# Mutating a helical minibinder against a gammaproteobacterial orphan protein

The target, an orphan protein from Gammaproteobacteria: MKSYNTIAERIEILQSRIEAYKDEIEVLKAEPKSDNERIIFKFIETGSTGKTKDYVRGLGIKSSRDSLYSSGDVTKLIKDGATDISPALLEIARVLASARNKNGPSC

The starting minibinder, 86 residues long: SNLERKLLKLLKRAEEVEKRAPKQAKQYFKEFKKMLKFLLLYAKDPKEAKEMIRRIARRMRRAMPRLPKSVRKELREIIKELEKLA

Predicted starting complex, target first:
């Protein structure tokens, strides 16, 4: 660390974090623009691929193979993404999914 | 943290290039800055940060050829510096 005003630097970091939180709020307040975004929003809300797949099934949405939507399909959507999902929304979901994997089953 | 300082520096560099960029490039910079700000929120876990950095860099490189040559060189340097953090 160089000898300069660390208070000003700390304020800049905090201000940048405030802007980032505001951007995240805007992303989360937006209306989903596709079925894939609806699925991602539900995962963010519930933190659970199982609850998310139950929601998706209740909507009548099928997998890309025209089969019953599964927890694995939710995981794959978060991992692979899709062109009809906002990149910012997808990154939020990916961070949440990764945090849960760290606390996931030890088998 | 050291990662946060480096990310803030890259954000400031992106803002400087944006000031000189034509209107057609403004949306690219808006997206890029948004992604760098999300990194600031989530940079605390090095593994997650590295994965996110790689995805952001790949996305920004893929979109870069649509930009005027006048800003591409400096953007390429910013993306290179971002990739070094992964």
């Amino acid at each position: 660390m160089k000898s300069y005003n660390t208070i000003a630097e700390r304020i800049e970091i905090l201000q940048s974090r405030i802007e980032a939180y505001k951007d995240e709020i805007e992303v989360l307040k937006a209306e989903p623009k596709s079925d894939n975004e609806r699925i991602i929003f539900k995962f963010i809300e519930t933190g659970s691929t199982g609850k998310t797949k139950d929601y998706v099934r209740g909507l009548g949405i099928k997998s890309s193979r025209d089969s019953l939507y599964s927890s694995g399909d939710v995981t794959k959507l978060i991992k692979d993404g899709a062109t009809d999902i906002s990149p910012a929304l997808l990154e939020i979901a990916r961070v949440l999914a990764s945090a849960r994997n760290k606390n996931g089953p030890s088998c | 943290s050291n990662l946060e300082r480096k990310l803030l520096k890259l954000l400031k560099r992106a803002e400087e290039v944006e000031k000189r960029a034509p209107k057609q490039a403004k949306q690219y910079f808006k997206e890029f800055k948004k992604m760098l700000k999300f990194l600031l929120l989530y940079a605390k876990d090095p593994k997650e940060a590295k994965e996110m950095i790689r995805r952001i860099a790949r996305r920004m490189r893929r979109a870069m050829p649509r930009l005027p040559k006048s800003v591409r060189k400096e953007l390429r340097e910013i993306i290179k510096e971002l990739e070094k953090l992964a």

The site was mostly helical. One stretch of the target carried acidic Glu12, Glu19, Asp23 and Glu24 among Ile13, Arg17, Ala20 and Tyr21. Another offered nonpolar Pro87, Ala88, Ile92 and Val95 alongside Glu91, Arg94, Ser98 and Lys102. Binder helix 1 met the first stretch, helix 3 met the second, and helix 2 spanned both.

All structures and outcomes here were computed, and none was confirmed by experiment. Each mutant was built on and compared with the incumbent, the best design so far.

## 1. Y42H/R55N

Binder Tyr42 hydrogen-bonded to target Glu24 and touched Val95. Binder Arg55 formed a salt bridge with target Glu91 and lay against Arg94 despite their like charges. The predicted call on Y42H/R55N: worse. The mutant could not be placed reliably, but the shorter side chains may have fallen short of their polar partners.

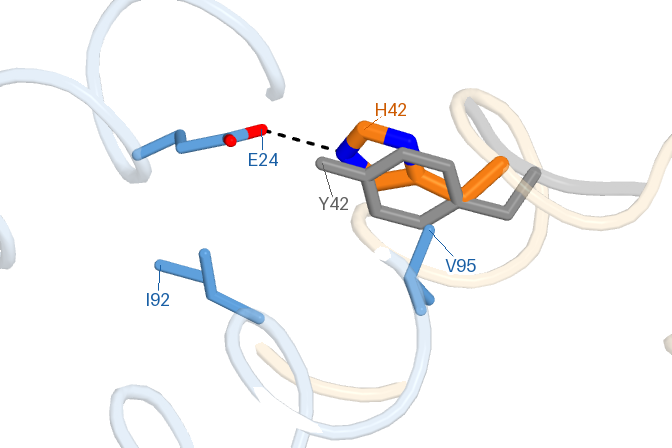
Y42H beside target Glu24, Ile92 and Val95, with the old side chain gray, the new one orange and target residues blue. In every panel, a dashed line is a polar contact in that particular model; only those that persist from model to model count as bonds in the text.

## 2. E4D/K12I

On helix 1, Glu4 touched target Ile13 and paired with Arg17, while binder Lys12 paired with target Glu12. E4D/K12I was expected to bind more weakly than the incumbent. No dependable pose emerged. Aspartate has less reach than glutamate and isoleucine has no charge, so either pairing could have suffered.

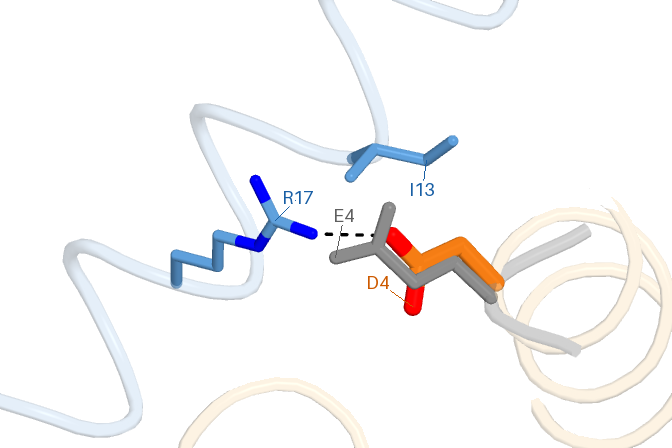
E4D beside target Ile13 and Arg17.

## 3. F38Y/R55N

Phe38, on helix 2, rested against target Asp23, Glu24 and Ala88, and binder Arg55 bridged to target Glu91. Set against the incumbent, F38Y/R55N was judged worse in modelled binding. Its placement was uncertain, leaving the added hydroxyl and the lost charge impossible to assess separately.

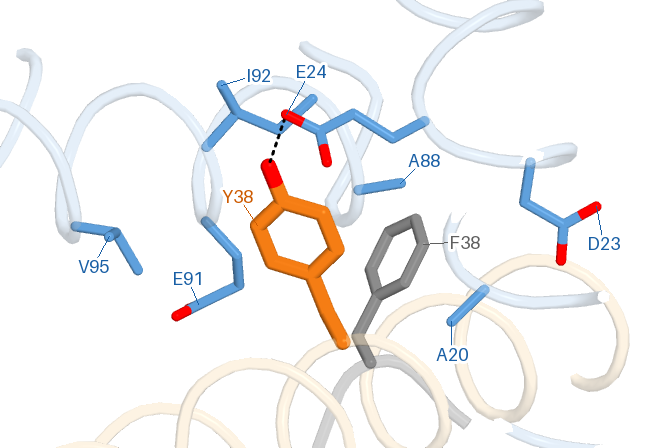
F38Y among target Asp23, Glu24, Ala88 and Ile92.

## 4. L11Y/Y42N

Leu11, on helix 1, only grazed target Ser16, whereas binder Tyr42 engaged target Glu24 and Val95. Predicted affinity for L11Y/Y42N went down. There was no trustworthy pose to inspect; losing the ring at 42 and adding bulk at 11 were both plausible costs.

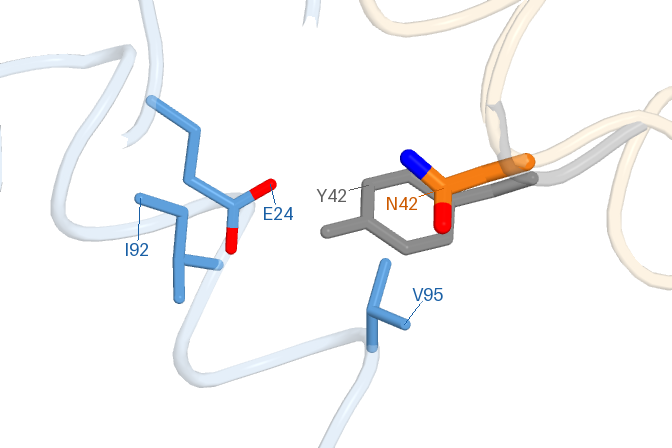
Y42N beside target Glu24, Ile92 and Val95.

## 5. F38Y/E48L

Binder Phe38 touched target Asp23, Glu24 and Ala88, while Glu48, on helix 3, hydrogen-bonded to target Ser98. The predicted call on F38Y/E48L: far better. It became the incumbent, and both mutations were carried forward.

Tyr38 now lay against target Glu91 and Ile92, and Leu48 against target Val95. Binder Leu41 gained contact with target Arg17, binder Met52 reached Val95, and binder Glu51 took over the hydrogen bond to Ser98. In exchange, binder Met35 left target Ala88, and binder Lys37 left target Ala20 and Asp23. Better coverage of the nonpolar patch at Ile92 and Val95 probably helped, although neither mutation was tested alone.

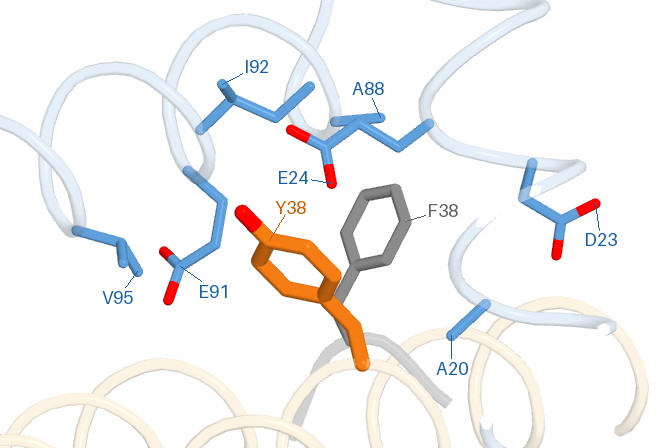
F38Y among target Glu24, Glu91, Ile92 and Val95.

## 6. K37Y/R55Y

Lys37, on helix 2, formed a salt bridge with target Glu19, as binder Arg55 did with target Glu91. K37Y/R55Y was expected to bind far more weakly than the incumbent. The modelled complex was unreliable, but neutral tyrosines presumably made poor substitutes for cations facing carboxylates.

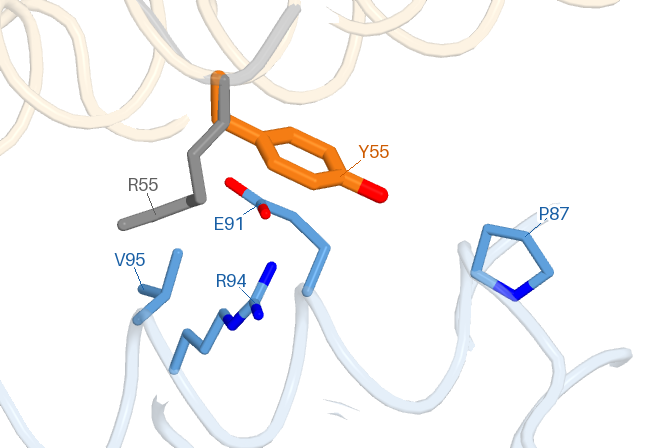
R55Y, laid onto the incumbent's pose, beside target Pro87, Glu91, Arg94 and Val95.

## 7. E4L/R55Y

Binder Glu4 paired with target Arg17 beside Ile13, and binder Arg55 paired with target Glu91. In the computed comparison, E4L/R55Y was judged a far worse binder. Its contacts could not be read with confidence. Leucine might suit Ile13, but neither replacement could preserve a salt bridge.

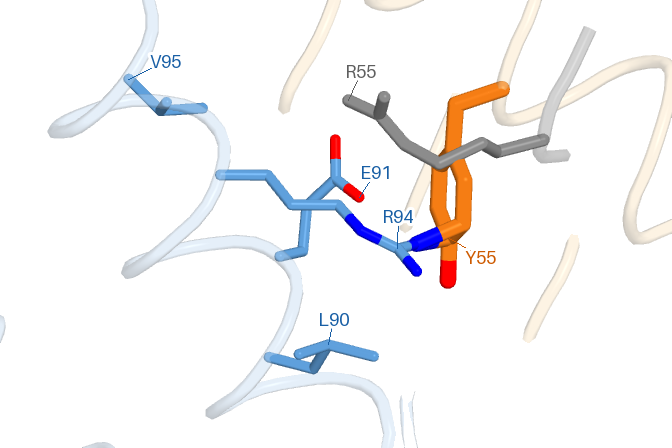
R55Y beside target Leu90, Glu91, Arg94 and Val95.

## 8. K34F/R55N

Lys34, on helix 2, touched target Asp23, while binder Arg55 engaged target Glu91 and Arg94. Predicted affinity for K34F/R55N stayed about the same, and the incumbent was retained.

Phe34 kept the Asp23 contact and extended to target Val27, Ala88 and Ile92, whereas Asn55 merely brushed Arg94. Binder Glu31 and Met35 reached target Pro87, binder Lys37 regained its bridge to Asp23, and binder Leu48 left target Val95. The ring's broader packing may have offset the lost pairing with Glu91.

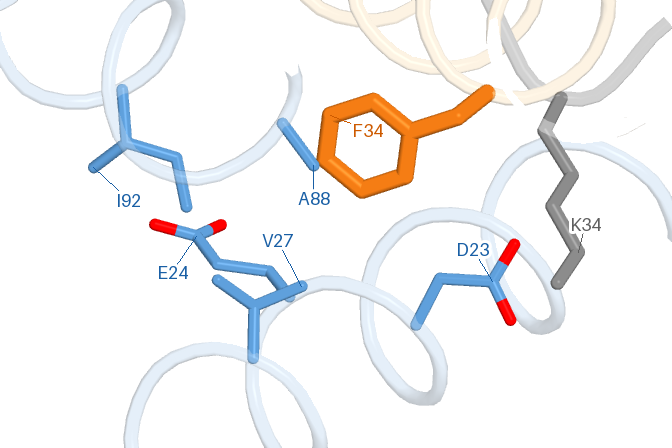
K34F among target Asp23, Val27, Ala88 and Ile92.

## 9. K34E/M52F

Binder Lys34 lay against target Asp23, and Met52, on helix 3, against target Val95. The predicted call on K34E/M52F: far worse. No convincing arrangement was found. Glutamate could have been repelled by Asp23, and a rigid ring may have fitted poorly where flexible methionine had sat.

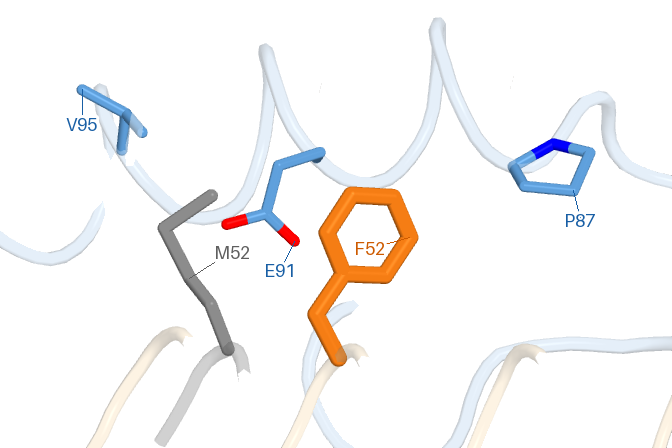
M52F beside target Pro87, Glu91 and Val95.

## 10. L41M/M52F

Leu41, on helix 2, nestled against target Arg17, Ala20 and Tyr21, while binder Met52 covered target Val95. L41M/M52F was expected to bind much more weakly than the incumbent. The pose was uncertain. Both replacements were hydrophobic, which suggested that shape mattered at one position or both.

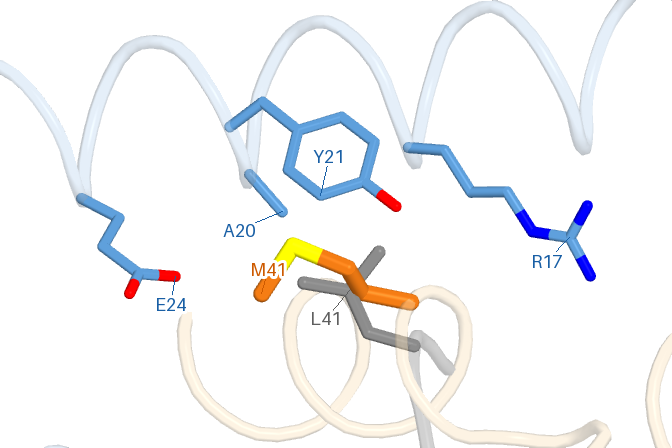
L41M among target Arg17, Ala20, Tyr21 and Glu24.

## 11. E51N/R55N

Along helix 3, Glu51 hydrogen-bonded to target Ser98, and Arg55 paired with target Glu91. Against the incumbent, the modelled binding of E51N/R55N was judged far worse.

Asn51 made no persistent contact, and Asn55 touched target Arg94 without the bridge to Glu91. Binder Tyr38 gained contact with target Val95, apparently too little to compensate for the missing polar interactions.

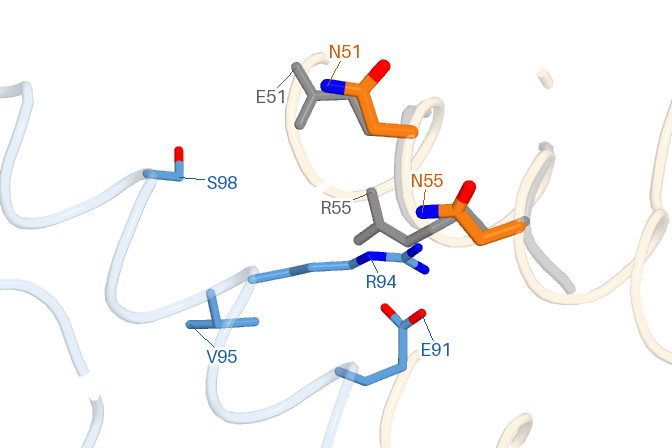
E51N/R55N beside target Glu91, Arg94, Val95 and Ser98.

## 12. K12N/R55K

Binder Lys12 and Arg55 formed salt bridges with target Glu12 and Glu91, respectively. Predicted affinity for K12N/R55K fell sharply. The mutant had no well-defined placement. Losing the charge at 12 may have been enough, although lysine at 55 also lacks arginine's reach and flat guanidinium group.

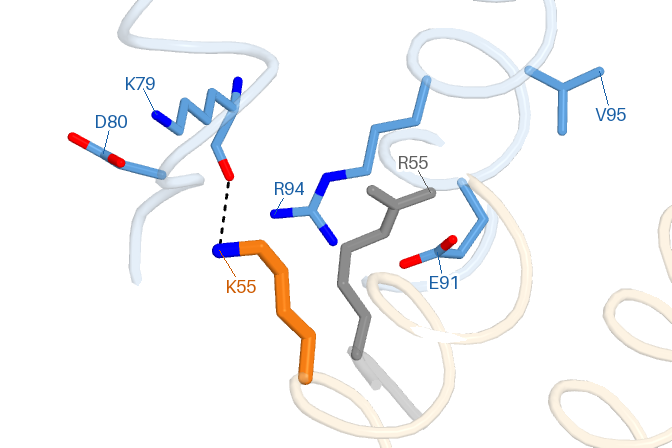
R55K beside target Glu91, Arg94 and Val95.

## 13. L41Q/R55Q

Binder Leu41 sat against target Arg17, Ala20 and Tyr21, and binder Arg55 against target Glu91 and Arg94. The predicted call on L41Q/R55Q: far worse. The new contacts were unresolved, but a polar amide would probably be costly to bury at 41 and could not replace the charge at 55.

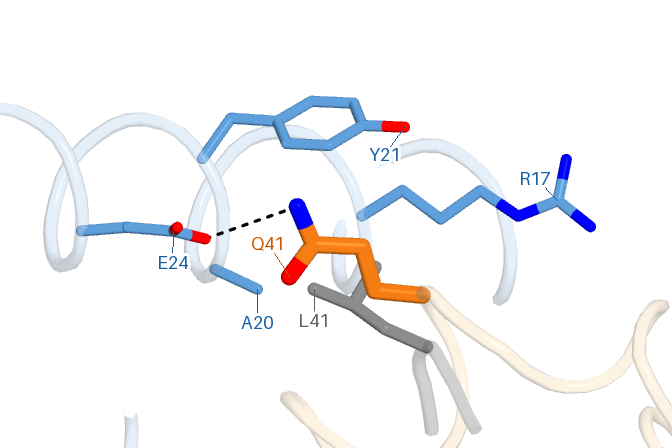
L41Q among target Arg17, Ala20, Tyr21 and Glu24.

## 14. K12R/R55N

Binder Lys12 paired with target Glu12, and binder Arg55 with target Glu91. K12R/R55N was expected to show far weaker binding than the incumbent.

Arg12 preserved its salt bridge, while Asn55 only skimmed target Glu91 and Arg94. That made position 55 the likelier source of the loss, without excluding a cost from Arg12. Binder Tyr38 again picked up target Val95.

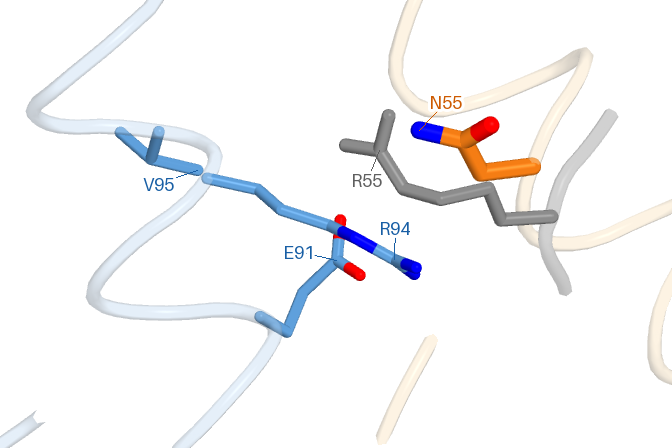
R55N beside target Glu91, Arg94 and Val95.

## 15. K37R/L48Q

Binder Lys37 bridged to target Glu19, and binder Leu48 leaned on target Val95. Compared with the incumbent, K37R/L48Q was judged far worse in predicted binding.

Arg37 touched target Glu19 and Ala20 but shifted its salt bridge to Asp23. Gln48 made only glancing contact with target Val95, Ser98 and Ala99, although binder Tyr38 reached Val95. Either the altered pairing or the loss of a nonpolar side chain could have been responsible.

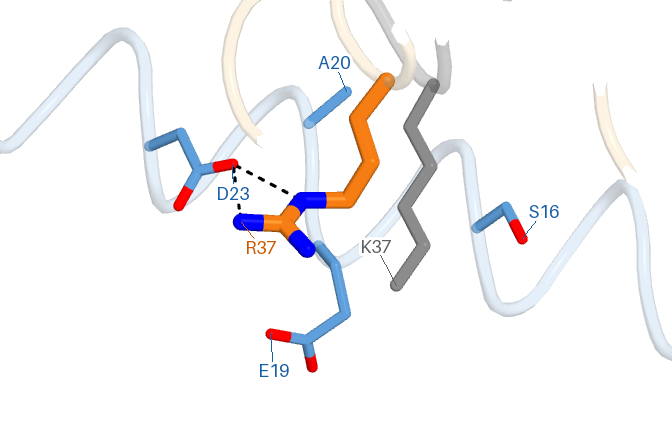
K37R beside target Ser16, Glu19, Ala20 and Asp23.

## 16. L40M/R55Q

Leu40, on helix 2, scarcely reached target Ser16, while binder Arg55 paired with target Glu91. Predicted affinity for L40M/R55Q dropped steeply. With no reliable complex to examine, the missing charge was the simplest explanation, though methionine could also have disturbed the binder's own packing.

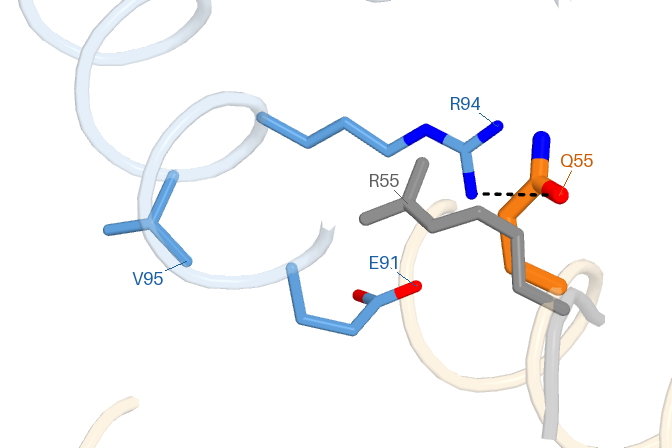
R55Q beside target Glu91, Arg94 and Val95.

## 17. E31N/K34F

On helix 2, Glu31 had no lasting contact with the target, and Lys34 touched target Asp23. The predicted call on E31N/K34F: better. It became the incumbent.

Asn31 settled against target Pro87, and Phe34 again spanned target Asp23, Val27, Ala88 and Ile92. Binder Met35 gained target Pro87 and Glu91, binder Lys37 regained target Ala20, and binder Leu48 lost target Val95. The ring's packing probably paid off here because Arg55 remained, unlike in mutant 8, although Asn31 may also have contributed.

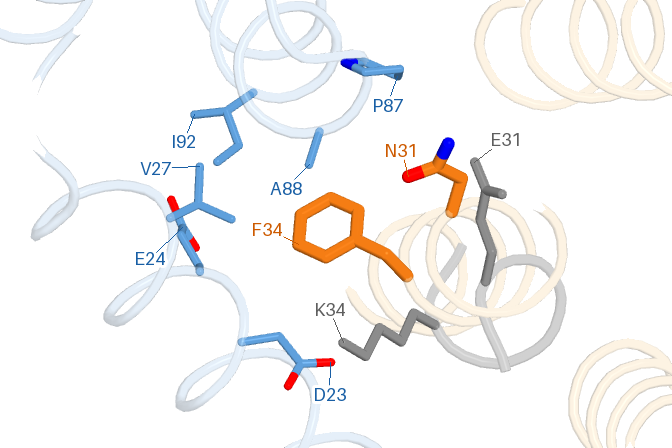
E31N/K34F among target Asp23, Val27, Pro87, Ala88 and Ile92.

## The final design and what the target wants

Mutant 17 was the best overall, carrying E31N/K34F/F38Y/E48L, and was predicted to bind far better than the starting design, with a confidently modelled interface.

Its sequence: SNLERKLLKLLKRAEEVEKRAPKQAKQYFKNFKFMLKYLLLYAKDPKLAKEMIRRIARRMRRAMPRLPKSVRKELREIIKELEKLA

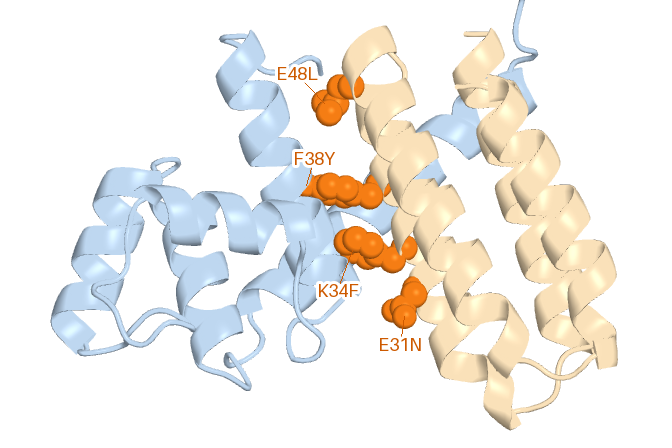
The final complex, with the target pale blue, the binder pale orange and the E31N/K34F/F38Y/E48L side chains as orange spheres.

The predictions favored an aromatic and nonpolar face on helix 2 that spanned both stretches of the site. Binder Phe34 covered target Val27, Ala88 and Ile92. Binder Tyr38 ended up against target Ile92 and Val95, with a hydrogen bond to Glu24. Binder Leu41 fitted against target Ala20 and Tyr21, and binder Tyr42 and Met52 against Val95. Asn31 and Leu48 each arrived with an aromatic substitution, so their own worth stayed uncertain, especially as Leu48 finally lost its target contact.

Around that face, the predictions favored long, complementary side chains: binder Glu4 for target Arg17, Lys12 for target Glu12, Lys37 for target Glu19 and Asp23, Glu51 for target Ser98, and Arg55 for target Glu91. No mutant that replaced Arg55 improved on its incumbent, despite that arginine's closeness to positively charged target Arg94. Since mutations always came in pairs, individual blame remained an inference, but the predictions argued against shortening or neutralizing these residues, putting an acid at 34, a polar group at 41 or a ring at 52, and giving up tyrosine at 42.